A helix that mixes greasy and charged side chains poses an awkward problem for a binder, which must cover the hydrocarbon without stranding the charges away from water. The site on this target, an HTH gntR-type domain-containing protein, was such a surface, and the binder was a nanobody. All structures and outcomes here are unverified predictions from a structural model, not measurements.

Target sequence: MKLEERSIAFHLDPPSGIPTYLQLVQQVKHAVRYEMLRPGDRLPTAREVVEDLAINPNTVLKAYRELEHEGFVHSRPGAGTFVSDGAPAPLARSVHAPLRRTLDRWLVHAHAARLDRESVIALFTLALHDAYGSEETHGRRS

Starting nanobody: QVQLVESGGGLVQPGRSLRLSCAASGYTLSNYLIAWYRQAPGKQRELVASILGGDITAYADSVKGRFTISRDNGKNTVYLQMNSLKPEDTAVYYCNVAVFDYWGQGTQVTVSS

Here is the predicted structure of the unmutated complex.
Amino acid sequence: MKLEERSIAFHLDPPSGIPTYLQLVQQVKHAVRYEMLRPGDRLPTAREVVEDLAINPNTVLKAYRELEHEGFVHSRPGAGTFVSDGAPAPLARSVHAPLRRTLDRWLVHAHAARLDRESVIALFTLALHDAYGSEETHGRRS
Amino acid sequence: QVQLVESGGGLVQPGRSLRLSCAASGYTLSNYLIAWYRQAPGKQRELVASILGGDITAYADSVKGRFTISRDNGKNTVYLQMNSLKPEDTAVYYCNVAVFDYWGQGTQVTVSS
């Protein structure tokens, strides 16, 4: 079902193993980054997301709290959750589009080489470590 | 809900062309990796071509230069143009959405004189 007149329509990637709240967080961040969401836009309510995805409303609220802590959104009492005027600026298309094409090419080749998701993540993480150093500690489930 | 329907297969002579279509309903294919696979009798299913985003593609060596994968997001459809067909291209061709492991029912392509 498509969500007409909403600023964003969430989707889940069940095979990914990524926690549901983090998938919601990432989708909002991407939407802001690529200007699919703009300052002042309203996010779907927890009720609306539950209706669409059949997930725990506390998962939605956790995602929205995380986004607020990162400066992407803010709550207005009685009115909902909105993209902040001070949200992180989107990357210029001239910067991210060429990088995305290189990444997509890499991913198409990884898929053709039959790497599964876990192997792709591991390889990319090793490459990140070589380029950017050790990862920050994250509260991820095991 | 999500259905993938392949079409365009048939019996053709060597050297001829076919265009396969993979149409999706119930879900938008847009940025996902979509692939064509084929399976000949007695063989494992093999990747033929894949597309990610609008135009990032990969091809099996055996079809490179002869087959072209493309997508039309307005029609929610992915195509496989198969030129210069050879008897060894005979197989059932399947469309696959990699992220969800969705498969169509397949369409038969038979190349024989």

Numbering runs sequentially along each chain, not by an antibody scheme, and all substitutions were in the nanobody. Initially, its L33 in CDR1 rested on target V108 and H111, and framework L47 on target A112. In CDR2, L52 covered target D104, L107 and V108, I56 lay against D104, R105 and V108, and D55 formed a salt bridge with R101.

## Round 1: Positions 50 and 55

S50E+D55Y was predicted to be deleterious relative to the starting design. In CDR2, S50 had grazed target V108 and D55 had paired with target R101; the variant could not be placed reliably. A carboxylate beside a valine may have been costly, but the two substitutions were not separated.

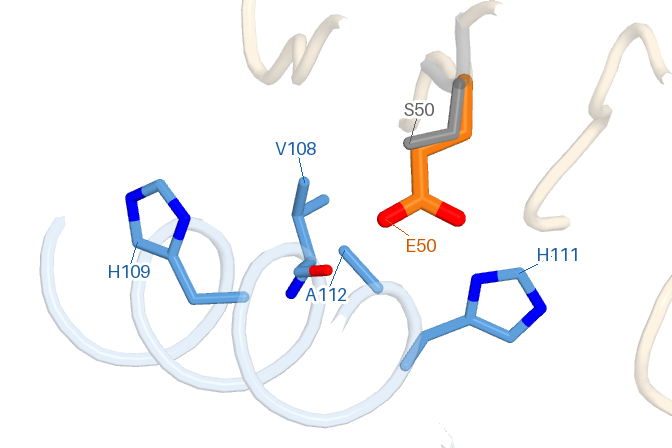
S50E, laid onto the earlier pose, near target V108, H109, H111 and A112, with the old side chain gray, the new one orange and target residues blue. Dashes in these pictures mark polar contacts in a single prediction; the text goes by what most predictions agree on, which may be fewer bonds.

## Round 2: Positions 32 and 33

With Y32F+L33V in CDR1, predicted binding was weaker. Y32 had no consistent target contact, whereas L33 had reached target V108 and H111. No dependable pose emerged, perhaps because the shorter valine could not span that gap, although Y32F may have contributed.

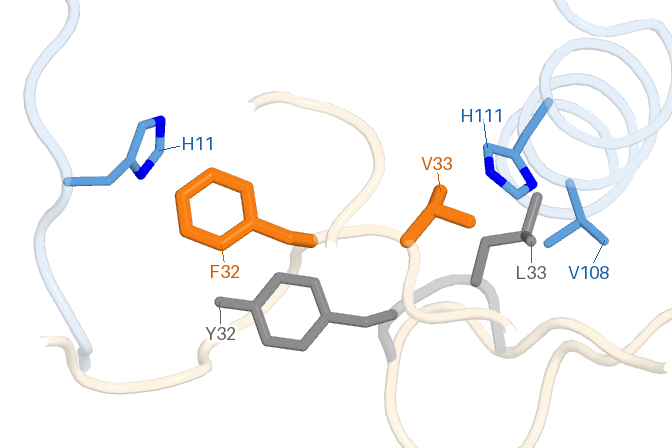
L33V and Y32F with target H11, V108 and H111.

## Round 3: Positions 35 and 99

A35G+V99G was predicted to be neutral and was not kept. CDR1 position 35 brushed target H111 with or without its methyl group, and CDR3 position 99 had no lasting contact either way. Binder L47 and A98 gained contact with H111, to no net benefit.

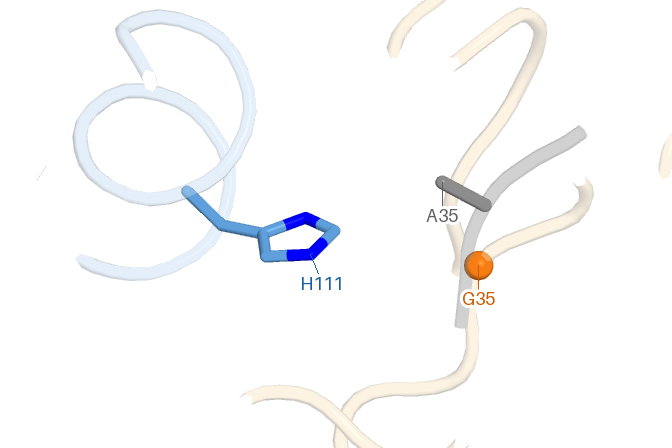
A35G beside target H111.

## Round 4: Positions 52 and 100

The L52F+F100L variant was expected to be a weaker binder. L52 had nestled against target D104, L107 and V108, while F100 in CDR3 had no stable contact. The model found no convincing arrangement for the variant. A rigid ring may have fitted poorly in the leucine's place, though the pairing left the cause open.

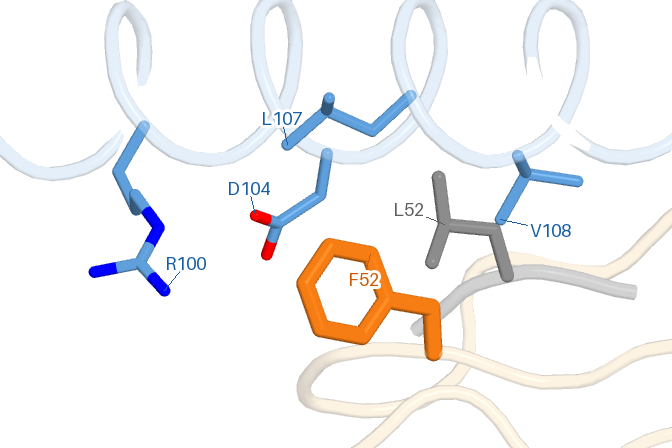
L52F with target R100, D104, L107 and V108.

## Round 5: Positions 29 and 30

L29Y+S30R gave stronger predicted binding and became the running best. Neither CDR1 position had held a persistent contact. Now the pose shifted, and R30 hydrogen-bonded to the backbone of target R6 and S7, near the N-terminus, while Y29 still had no regular partner. Arginine's reach and hydrogen-bond donors suit an exposed backbone, but the gain belonged to the pair.

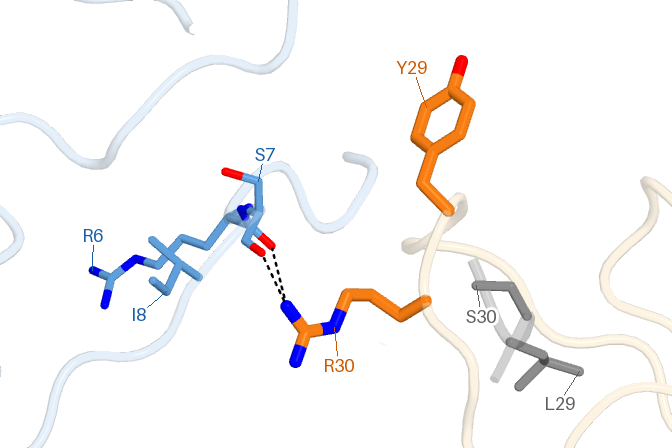
S30R and L29Y with target R6, S7 and I8, the old binder laid onto the new pose.

## Round 6: Positions 26 and 52

G26F+L52F was predicted to be strongly deleterious. G26 in CDR1 had skimmed target L3 and E4, and L52 had lain against target D104 and V108. With both rings present, the complex could not be modelled with confidence. Phenylalanine at 52 had now appeared in two setbacks, although never alone.

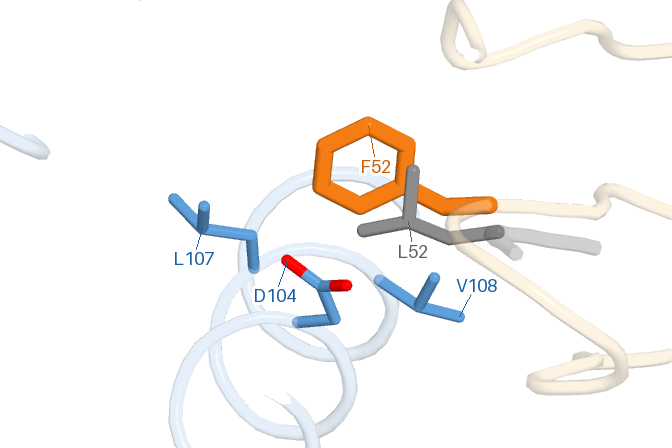
L52F against target D104, L107 and V108.

## Round 7: Position 58

A58Y was superior by the score and was carried forward. The CDR2 alanine had only just reached target V108, H109 and A112, whereas tyrosine lay firmly against all three. Its broad ring presumably filled vacant space and buried more of the helix's nonpolar surface.

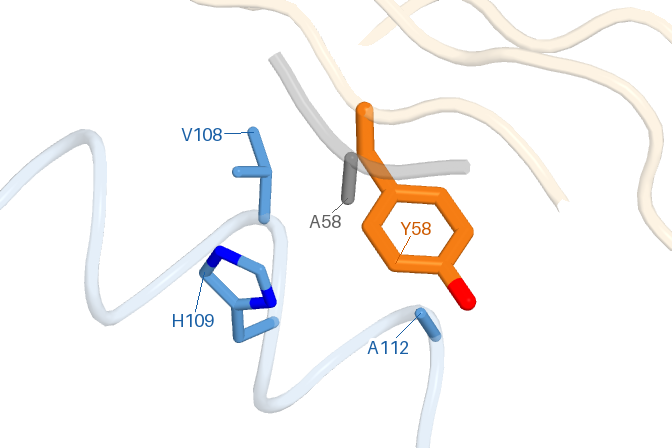
A58Y with target V108, H109 and A112.

## Round 8: Positions 30 and 52

Predicted binding was much weaker for R30Y+L52Y. In the running best, R30 formed a salt bridge with target E5, and L52 covered target D104, L107 and V108. The variant had no credible pose. Losing the positive charge, crowding the helix with a ring, or both could have been responsible.

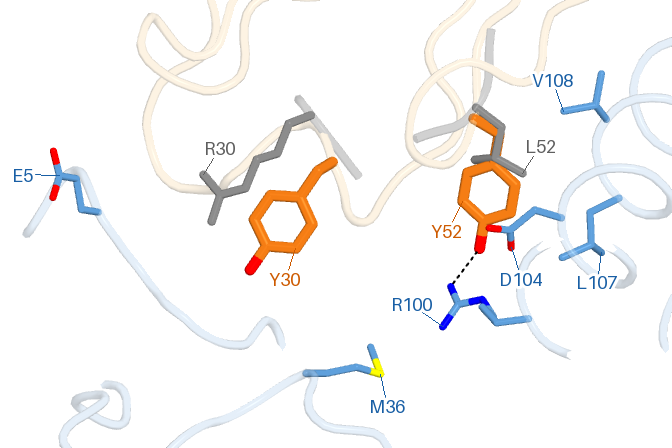
L52Y and R30Y with target E5, M36, R100, D104, L107 and V108.

## Round 9: Positions 26 and 55

G26V+D55W left predicted binding about the same and was not adopted. Glycine had lightly touched target L3 and E4, and valine brushed only L3. Tryptophan traded the salt bridge with target R101 for a glancing contact, suggesting that the ion pair contributed little, unless the substitutions offset each other.

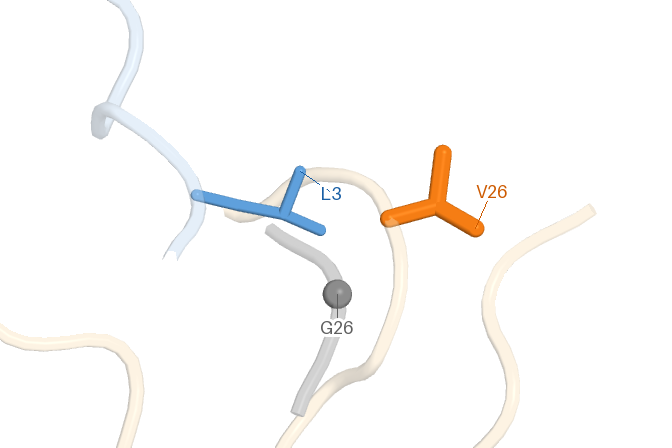
G26V next to target L3.

## Round 10: Position 52

On its own, L52H was predicted to be deleterious. Histidine retained the leucine's contacts with target D104 and V108 but lost L107. The pose shifted, and binder Y58 came away from target H109. A flat, polar ring seemed a poor replacement for a branched hydrocarbon beside the target's leucine.

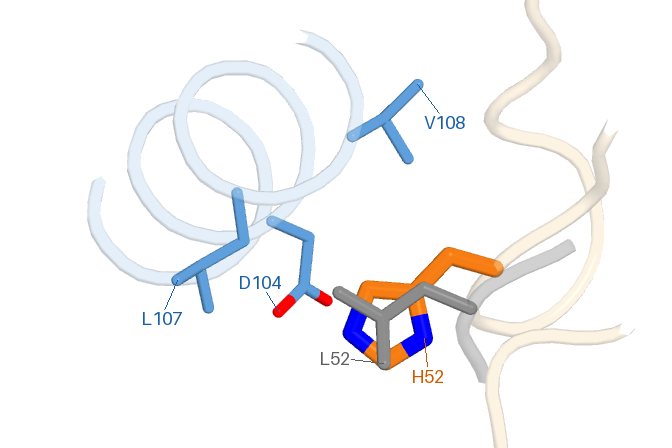
L52H with target D104, L107 and V108.

## Round 11: Position 55

D55H made no appreciable difference to predicted binding, so the aspartate stayed. The salt bridge with target R101 vanished, and histidine found no other lasting partner. The bridge therefore appeared dispensable, as ion pairs often are when water can solvate both charges.

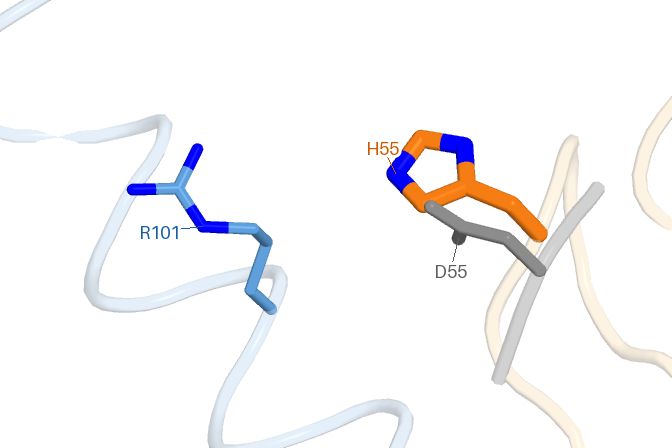
D55H and target R101.

## Round 12: Position 33

The L33A variant was expected to be a much weaker binder. Leucine had spanned target V108 and H111, and trimming it to a methyl group left no trustworthy pose. This single substitution pointed to L33 as a hydrophobic anchor, consistent with the earlier result involving valine.

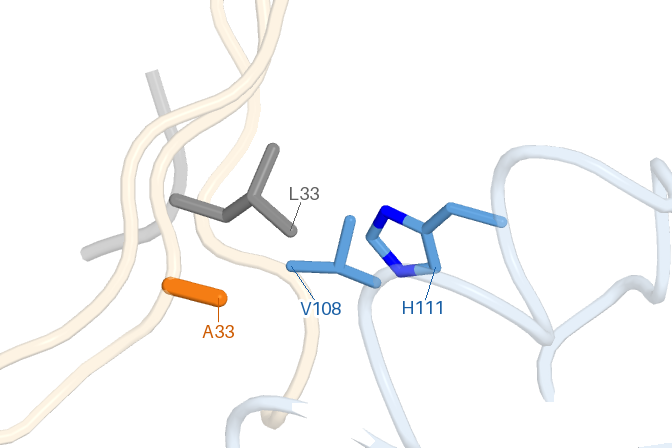
L33A with target V108 and H111.

## Round 13: Positions 56 and 100

I56A+F100N was predicted to be beneficial and became the running best. Alanine kept isoleucine's contacts with target D104, R105 and V108, and position 100 remained without a steady partner. Elsewhere, binder G26 gained a backbone hydrogen bond with target K2, and binder Y29 a hydrogen bond to target D52. Against that, binder R30 came near the like-charged target R38, and binder Y58 lost target H109. A smaller residue at 56 may have let the nanobody settle differently, but neither substitution was tested alone.

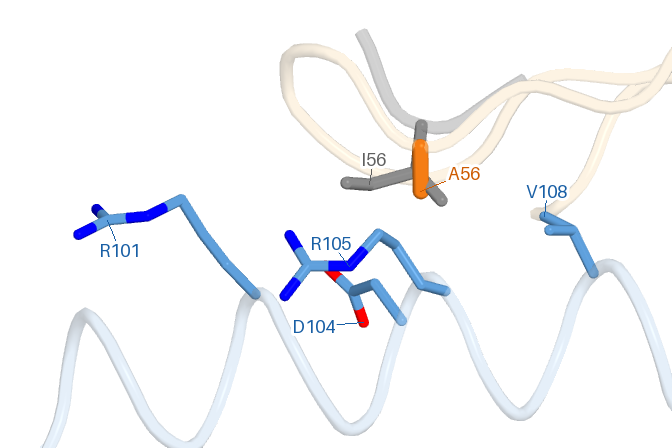
I56A with target R101, D104, R105 and V108.

## Round 14: Positions 26 and 51

G26W+I51F was far inferior by the score. G26 had made backbone hydrogen bonds with target K2 and E4, while I51 in CDR2 had only grazed target V108. The variant could not be positioned with any certainty. Tryptophan may have obstructed the close approach of the backbones, or phenylalanine may have disturbed CDR2.

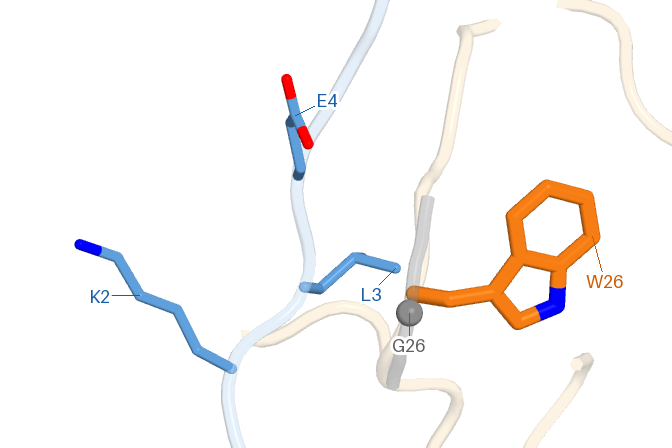
G26W, laid onto the earlier pose, with target K2, L3 and E4.

## Round 15: Positions 32 and 54

For Y32K+G54E, predicted binding was weaker. E54 in CDR2 formed a salt bridge with target R101 where glycine had no regular contact, and position 32 had none before or after. However, binder A24 lost target L3, S25 lost target M1, and G26 lost its hydrogen bond with target K2. The looser hold on the N-terminus apparently outweighed any benefit from the bridge.

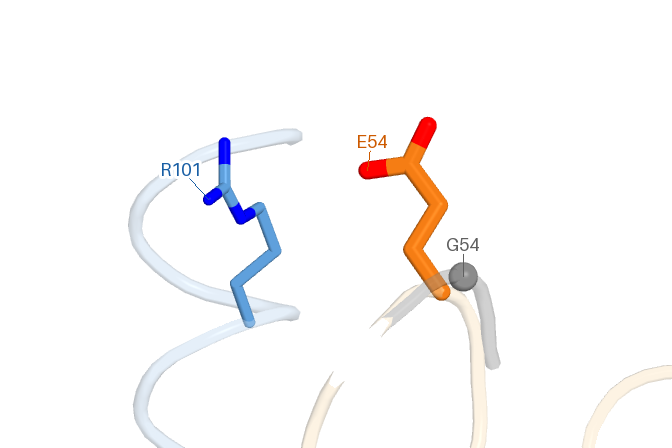
G54E and target R101.

## Round 16: Positions 54 and 99

G54E+V99G was predicted to be neutral and was set aside. E54 again added a bridge to target R101, and position 99 still had no stable contact. The hydrogen bonds from binder G26 to target K2 and from binder Y29 to target D52 were lost. Once more, pairing with R101 brought no net advantage.

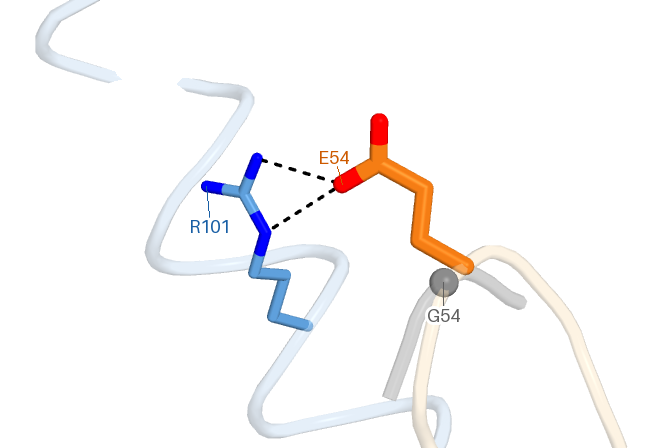
G54E alongside target R101.

## Round 17: Position 32

Y32K alone was expected to give a weaker binder. Neither tyrosine nor lysine consistently touched the target, yet binder A24, S25 and G26 lost the same N-terminal contacts as in round 15. This substitution was thus enough to account for that setback. The effect looked indirect, perhaps because the tyrosine supported the shape of CDR1.

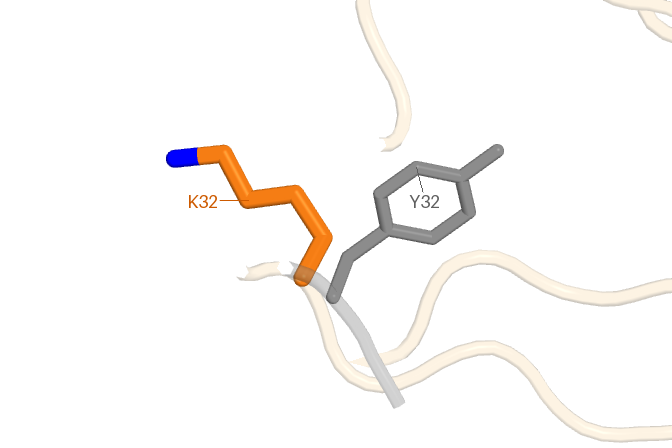
Y32K, with no target residue close enough to be drawn.

## Round 18: Position 52

L52T was inferior by the score. Threonine kept target D104 but lost L107 and V108, probably being too short and polar to cover them. Binder Y58 regained target H109, but binder A56 lost target V108, and binder G26 lost its hydrogen bond with target K2.

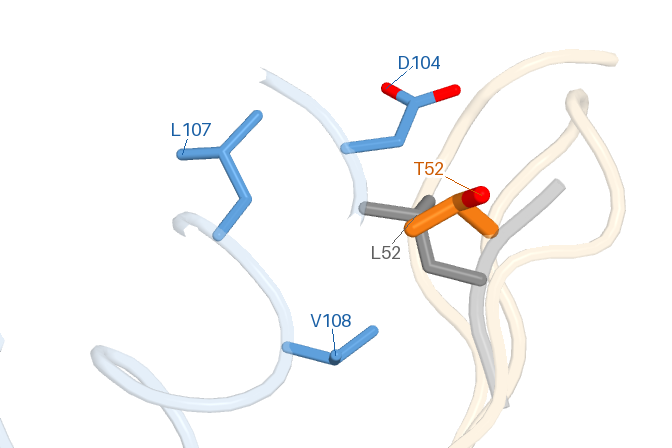
L52T with target D104, L107 and V108.

## The final design

The best design was that of round 13, carrying L29Y+S30R+I56A+A58Y+F100N. Its predicted binding was much stronger than the starting design's, although confidence in the modelled interface was only moderate.

Final nanobody: QVQLVESGGGLVQPGRSLRLSCAASGYTYRNYLIAWYRQAPGKQRELVASILGGDATYYADSVKGRFTISRDNGKNTVYLQMNSLKPEDTAVYYCNVAVNDYWGQGTQVTVSS

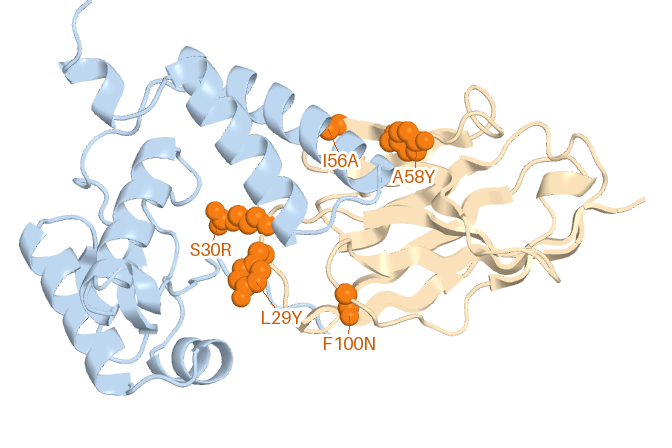
The final complex, with the target pale blue, the binder pale orange and the side chains that differ from the start as orange spheres.

## What this target wants

The predictions favored a close hydrophobic fit around target L107, V108, H111 and A112. That meant leucine at binder positions 33 and 52 and tyrosine at 58, with alanine sufficient at 56. Framework L47 added packing, and Y37 hydrogen-bonded to target H111.

They also favored a second hold on the target's N-terminal loop, where binder G26 and T28 paired backbone to backbone and A24, S25, Y27 and N76 added packing. Binder Y29 lay against target R6, I8 and A9, and the positive charge of binder R30 met target E5 and D41, although these two residues were only introduced together.

The substitutions to avoid, by these predictions, were shortening L33, placing a polar residue at 52, and replacing Y32 with lysine. Large aromatics at 26 or 52 were also suspect, though only tested alongside other changes. Salt bridges to target R101 offered no evident predicted gain.